# Mutational analysis of a minibinder against a head-tail adaptor protein

The target was a head-tail adaptor protein from Alphaproteobacteria.

Target sequence: MSFPEVRARLDDAVFRRFGEDATYVSRFGQTIENVRVIRKEPDEEPRFGDSRVIMSTCRLRVRRSQVRDIGENDRFILIEDGAEIEILVTGDPMLNARRTIWTTGAERVDVSR

Starting minibinder: SRRERSREFIRELREIRRELREARPDEEQLRDLREDARELADSIDPSSPEDREDARYLAYFVQNLPDEDD

All structures and binding outcomes below were computed, and none was measured.

## The surface around target Arg17 and Phe18

The Phe9Glu + Asp42Glu mutant was predicted to perform far worse than the starting binder, which remained the template for further mutation. In binder helix 1, Phe9 had rested against target Ala13, Arg17 and Phe18, whereas glutamate reached only Arg17, forming a salt bridge. Glu42 kept the backbone hydrogen bond to target Lys40, so lost aromatic packing was the likelier cause.

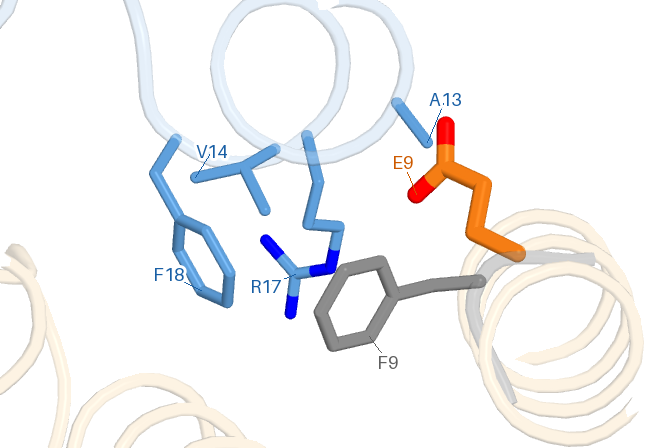
Phe9Glu near target Ala13, Val14, Arg17 and Phe18, with the old side chain gray, the new one orange and target residues blue. The close-ups each come from a single predicted structure, whose polar contacts are dashed; the text counts only contacts that most of the models share.

Following Asp36Ser + Asp54Glu, the binder was predicted to bind more weakly. Serine in helix 2 gave up a salt bridge to target Arg98. In helix 3, Glu54 retained the salt bridge to target Arg17 and contact with Phe18, but no longer packed against the arginine. Either mutation could have contributed.

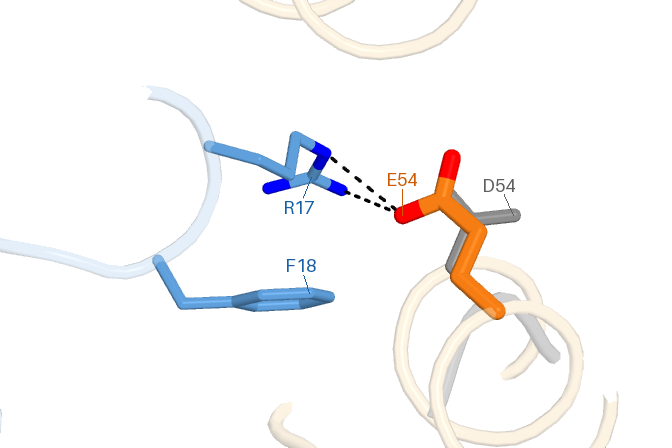
Asp54Glu beside target Arg17 and Phe18.

Predicted binding after Asp32Gly + Ile44Glu + Asp54Glu was weaker. Glycine in helix 2 lost the salt bridge, backbone hydrogen bond and packing with target Arg98. Loop residue Ile44 had covered target Phe18, a poor partner for a carboxylate, and Glu44 found no stable contact. Glu54 behaved as before.

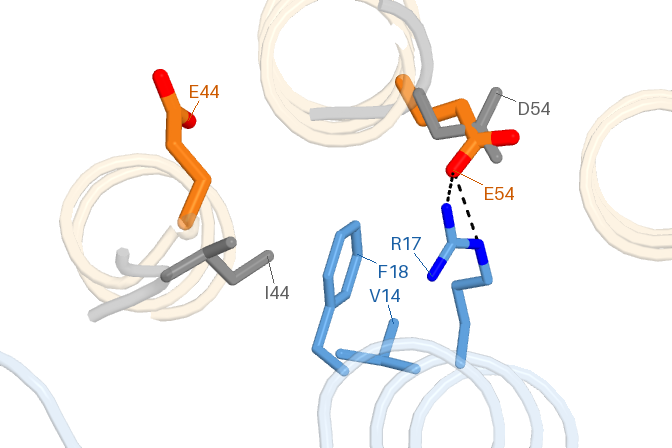
Asp54Glu and Ile44Glu near target Val14, Arg17 and Phe18.

When Phe9Val + Glu39Ile was introduced, the modelled complex was weaker. Valine touched target Arg17 but no longer reached Ala13 or Phe18, suggesting that position 9 needed size as well as hydrophobicity. In helix 2, Ile39 packed against target Arg61, which glutamate had only grazed.

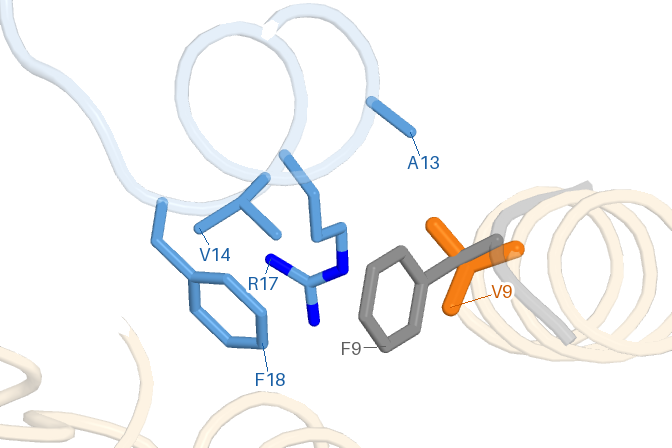
Phe9Val near target Ala13, Val14, Arg17 and Phe18.

## Helix 2 and the neighboring helices

With Glu39Trp + Phe61Trp in place, predicted engagement about matched that of the template, which was retained. Trp39 added packing against target Arg61, Asn96 and Ile101, and Trp61 in helix 3 preserved contact with target Leu10. Binder Leu40 lost target Phe15, and the added bulk brought no evident benefit.

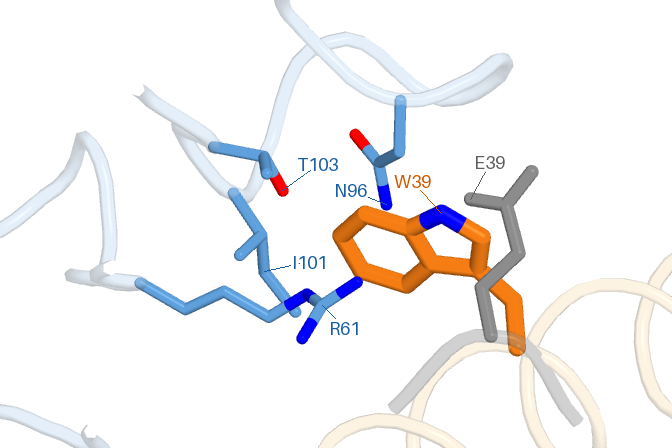
Glu39Trp near target Arg61, Asn96, Ile101 and Thr103.

Leu13Ala + Ile16Val + Ala55Ser loosened the binder's predicted hold. In helix 1, Ala13 lost a marginal contact with target Leu10, while Val16 still met Arg9 and Leu10. The polar Ser55 in helix 3 only skimmed target Phe18, where alanine had packed. Reduced nonpolar coverage may have been responsible.

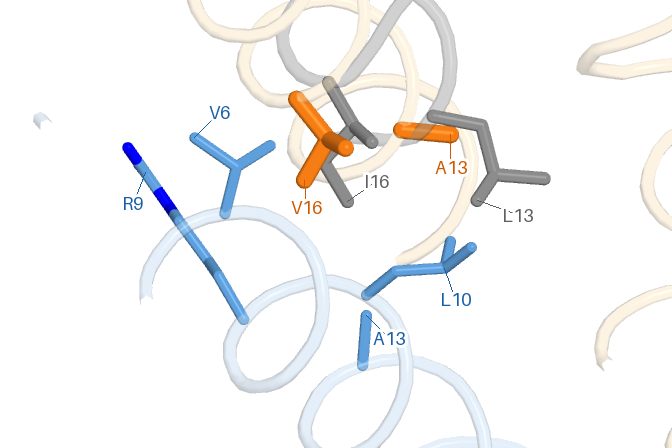
Ile16Val and Leu13Ala near target Val6, Arg9, Leu10 and Ala13.

The Ile16Phe + Asp36Glu + Phe61Val mutant was predicted to perform on par with the template and was not adopted. Phe16 exchanged target Arg9 for Val6 while keeping Leu10, and the longer Glu36 paired with target Arg7 as well as Arg98. Val61 lost target Leu10, and binder Asp32 lost its salt bridge, so gains and losses may have cancelled.

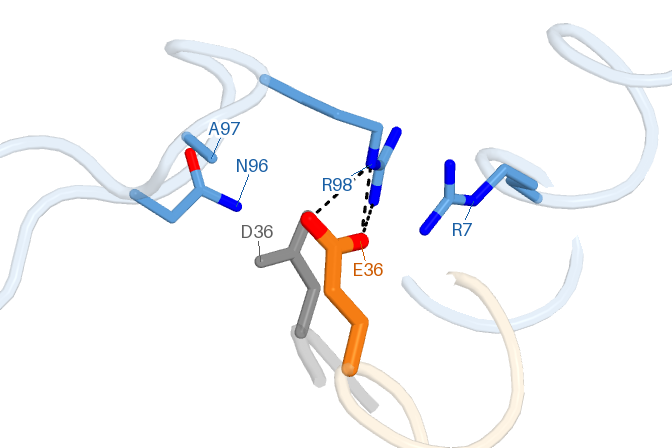
Asp36Glu near target Arg7, Asn96, Ala97 and Arg98.

Following Arg2Asp + Asp32Glu + Asp51Gln, the binder was predicted to bind more strongly, and this mutant became the template. Arg2 in helix 1 had made no stable contact, but aspartate formed a salt bridge with target Arg17. Gln51 in helix 3 traded its own salt bridge to that arginine for a hydrogen bond to the Arg17 backbone and packing on Phe18. Glu32 kept only the salt bridge to target Arg98. Better complementarity around Arg17 was a plausible explanation, although no mutation was tested alone.

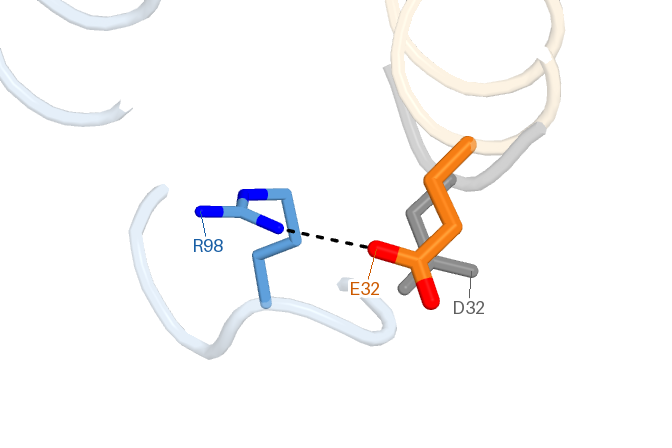
Asp32Glu beside target Arg98.

Predicted binding after Ala37Trp + Leu40Ile was weaker than for the new template. In helix 2, Leu40 had occupied a largely nonpolar patch formed by target Asp11, Val14, Phe15 and Ile101. Trp37, replacing an alanine that grazed target Leu10, took over this patch and hydrogen-bonded to Asp11, while Ile40 met Arg61 instead. Tryptophan apparently could not substitute for the leucine's fit.

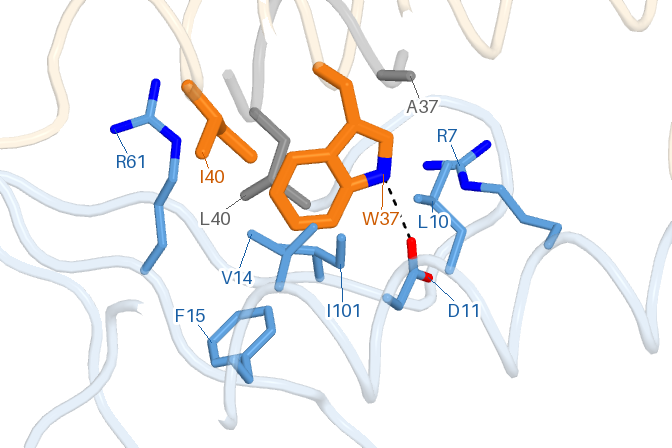
Leu40Ile and Ala37Trp near target Arg7, Leu10, Asp11, Val14, Phe15, Arg61 and Ile101.

## The start of helix 1 and the flanking contacts

When Arg5Gln + Glu15Lys + Asp42Gln was introduced, the modelled complex was about as tight, and the template was kept. Gln5 replaced a like-charge approach to target Arg17 with packing. Conversely, Lys15 turned a salt bridge with target Arg9 into a like-charge pairing, and Gln42 lost the backbone hydrogen bond to target Lys40. These effects may have offset each other.

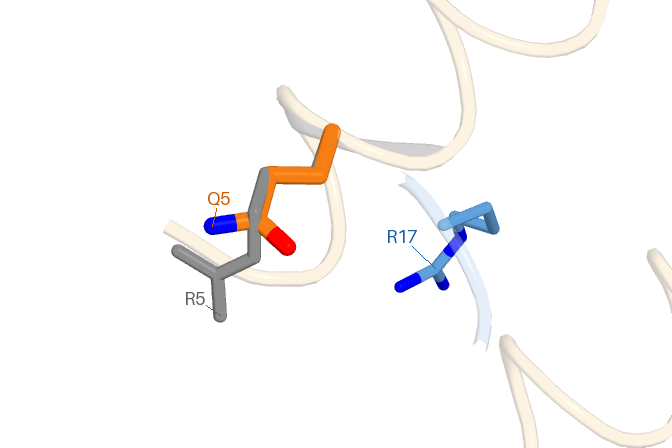
Arg5Gln beside target Arg17.

With Asp2Glu + Arg5Glu + Glu39Asp in place, predicted engagement was essentially unchanged, as was the template. Glu2 maintained the salt bridge to target Arg17, Glu5 packed against that residue, and Asp39 paired with target Arg61. However, binder Glu15 and Glu32 lost their salt bridges, and the extra negative charge yielded no net gain.

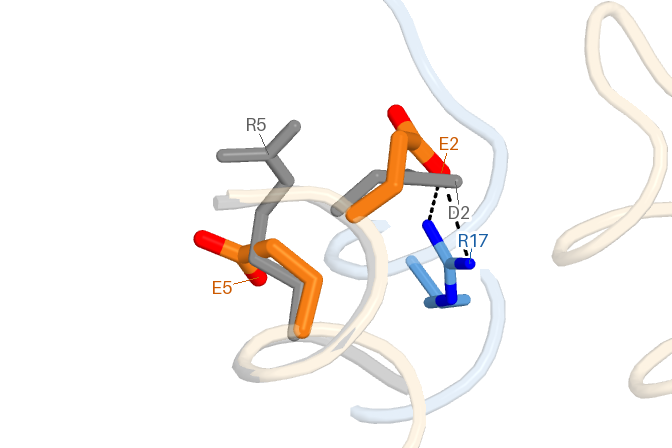
Arg5Glu and Asp2Glu beside target Arg17.

Arg5Gly + Phe9Glu left the predicted hold far looser. Glu9 again lost target Ala13 and Phe18, this time without a salt bridge to Arg17. Gly5 scarcely reached that arginine and may also have destabilized the helix. Both mutants carrying Phe9Glu thus suffered large losses, implicating the missing ring.

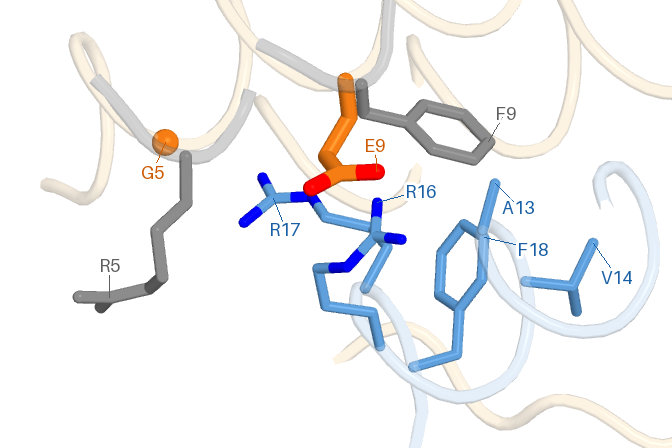
Phe9Glu and Arg5Gly near target Ala13, Val14, Arg16, Arg17 and Phe18.

The Leu33Trp + Asp54Tyr mutant was predicted to perform worse than the template. Trp33 in helix 2 kept target Phe3 and Arg7 and added Leu10. Tyr54 still touched target Phe18, but Arg17 lost its salt bridges to binder positions 54 and 2, which may have outweighed the added packing.

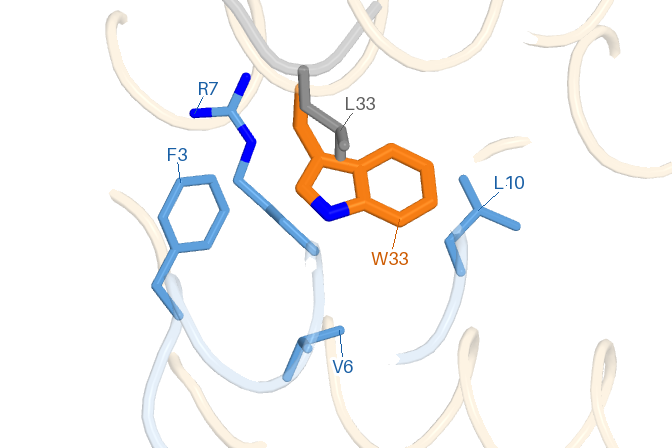
Leu33Trp near target Phe3, Val6, Arg7 and Leu10.

Following Arg5Trp + Gln29Val + Gln51Met, the binder was predicted to bind more weakly. Trp5 only brushed target Arg16 and Arg17, and Val29 in helix 2 preserved contact with target Phe3. Met51 stayed against target Phe18 but could not replace the glutamine's hydrogen bond to the Arg17 backbone, a possible source of the decline.

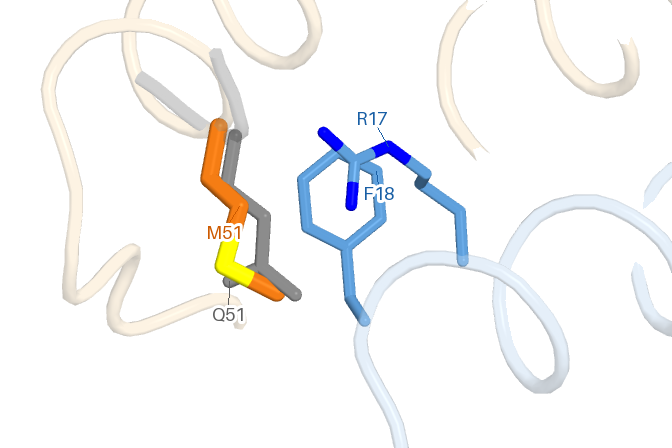
Gln51Met beside target Arg17 and Phe18.

## The loop after helix 2 and the arginine-rich target helix

Predicted binding after Glu39Asp + Asp45Gln was about the same, and neither mutation was retained. Asp39 again paired with target Arg61, while binder Ser43 lost its hydrogen bond to that residue. In the loop, Gln45 exchanged packing on target Lys40 for a hydrogen bond to the Glu41 backbone. Both changes resembled even trades.

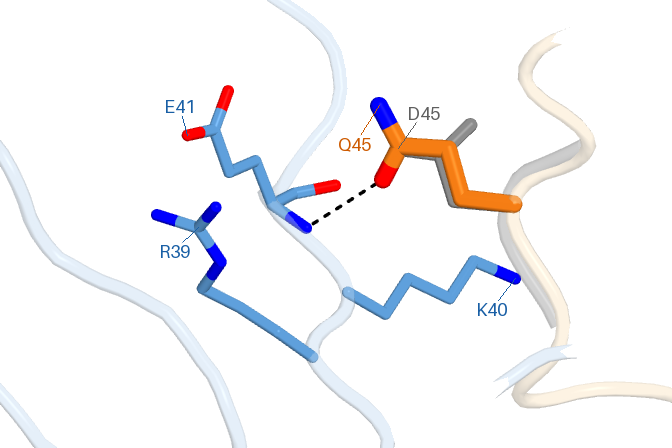
Asp45Gln near target Arg39, Lys40 and Glu41.

When Glu15Met + Ile16Val + Ala23Pro was introduced, the modelled complex was little different, so the template stood. Met15 replaced the salt bridge to target Arg9 with packing, and Val16 added Val6 to its Arg9 and Leu10 contacts. Pro23, late in helix 1, lost target Phe3. The salt bridge from position 15 again appeared dispensable.

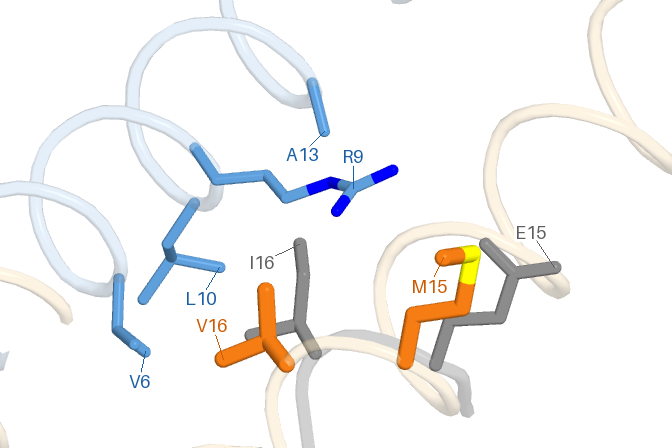
Ile16Val and Glu15Met near target Val6, Arg9, Leu10 and Ala13.

With Glu12Gln + Glu15Arg + Ile16Met in place, predicted engagement was worse. Met16 retained target Arg9 and Leu10, but positions 12 and 15 both lost their salt bridges to Arg9, and Arg15 brought a like charge close to it. Binder Glu19 formed a replacement salt bridge. Since lysine at position 15 had been tolerated, the additional loss of Glu12 may have mattered.

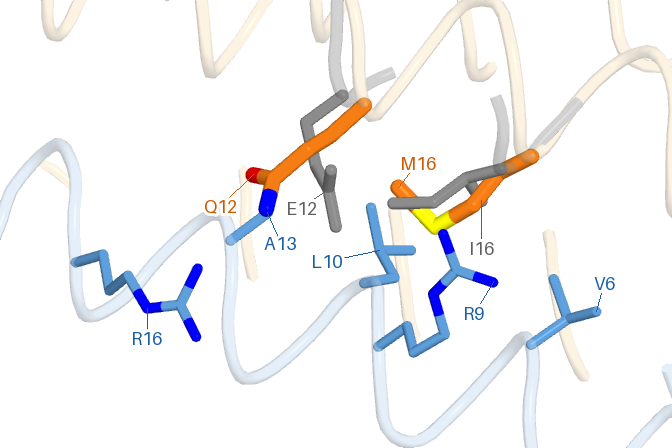
Ile16Met and Glu12Gln near target Val6, Arg9, Leu10, Ala13 and Arg16.

Asp36Gly + Ser47Arg tightened the predicted hold, and both mutations were carried forward. Loop residue Ser47 had made no stable contact, whereas arginine formed a salt bridge with target Glu20 and a hydrogen bond to the Arg39 backbone, despite the nearby positive charge. Binder Ile44 also gained target Ile38. Gly36 gave up a salt bridge to target Arg7 and packing on Arg98, while binder Glu32 switched its salt bridge from Arg98 to Arg7. The new loop contacts were the likelier source of the gain, but the mutations were not separated.

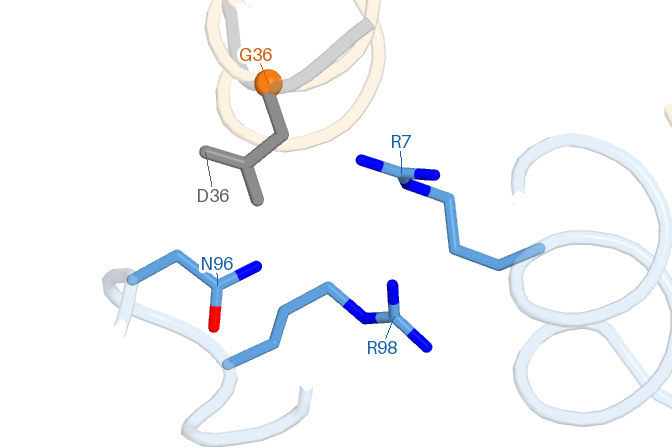
Asp36Gly near target Arg7, Asn96 and Arg98.

## Requirements of the interface

The best design carried Arg2Asp + Asp32Glu + Asp36Gly + Ser47Arg + Asp51Gln. It was predicted to bind better than the starting binder, and its interface was modelled with confidence.

Final minibinder: SDRERSREFIRELREIRRELREARPDEEQLRELREGARELADSIDPRSPEQREDARYLAYFVQNLPDEDD

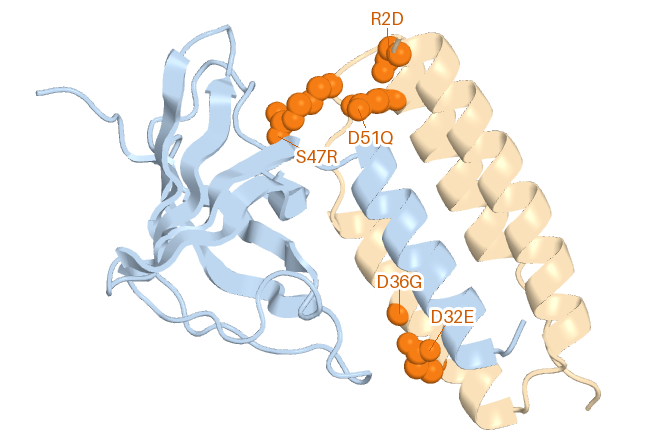
The final complex, with the target pale blue, the binder pale orange and side chains differing from the start as orange spheres.

Because mutations were always combined, preferences at single positions remained inferences. The predictions favored nonpolar coverage of the target's helical face: a large aromatic at binder position 9 against target Ala13, Arg17 and Phe18, Ile44 and Ala55 on Phe18, and Leu40 in the patch around Val14 and Phe15. Binder Leu20 and Leu33 covered target Phe3, and Leu58 covered Val14. Positions 16 and 61, near target Leu10, accepted several hydrophobic side chains.

Around this core, the predictions favored specific polar partners: an acid at binder position 2 and aspartate at 54 for target Arg17, glutamine at 51 for its backbone, and an acid at 32 near Arg7 and Arg98. Some acidic character facing target Arg9 also appeared useful. Although the site was rich in arginine, a basic residue was favored at binder position 47, within reach of target Glu20.

The predictions argued most strongly against glutamate at binder position 9. Valine there, polar residues at 44 or 55, replacement of Asp54 and displacement of Leu40 also accompanied weaker predicted binding, while extra bulk or a salt bridge at position 39 brought no evident gain.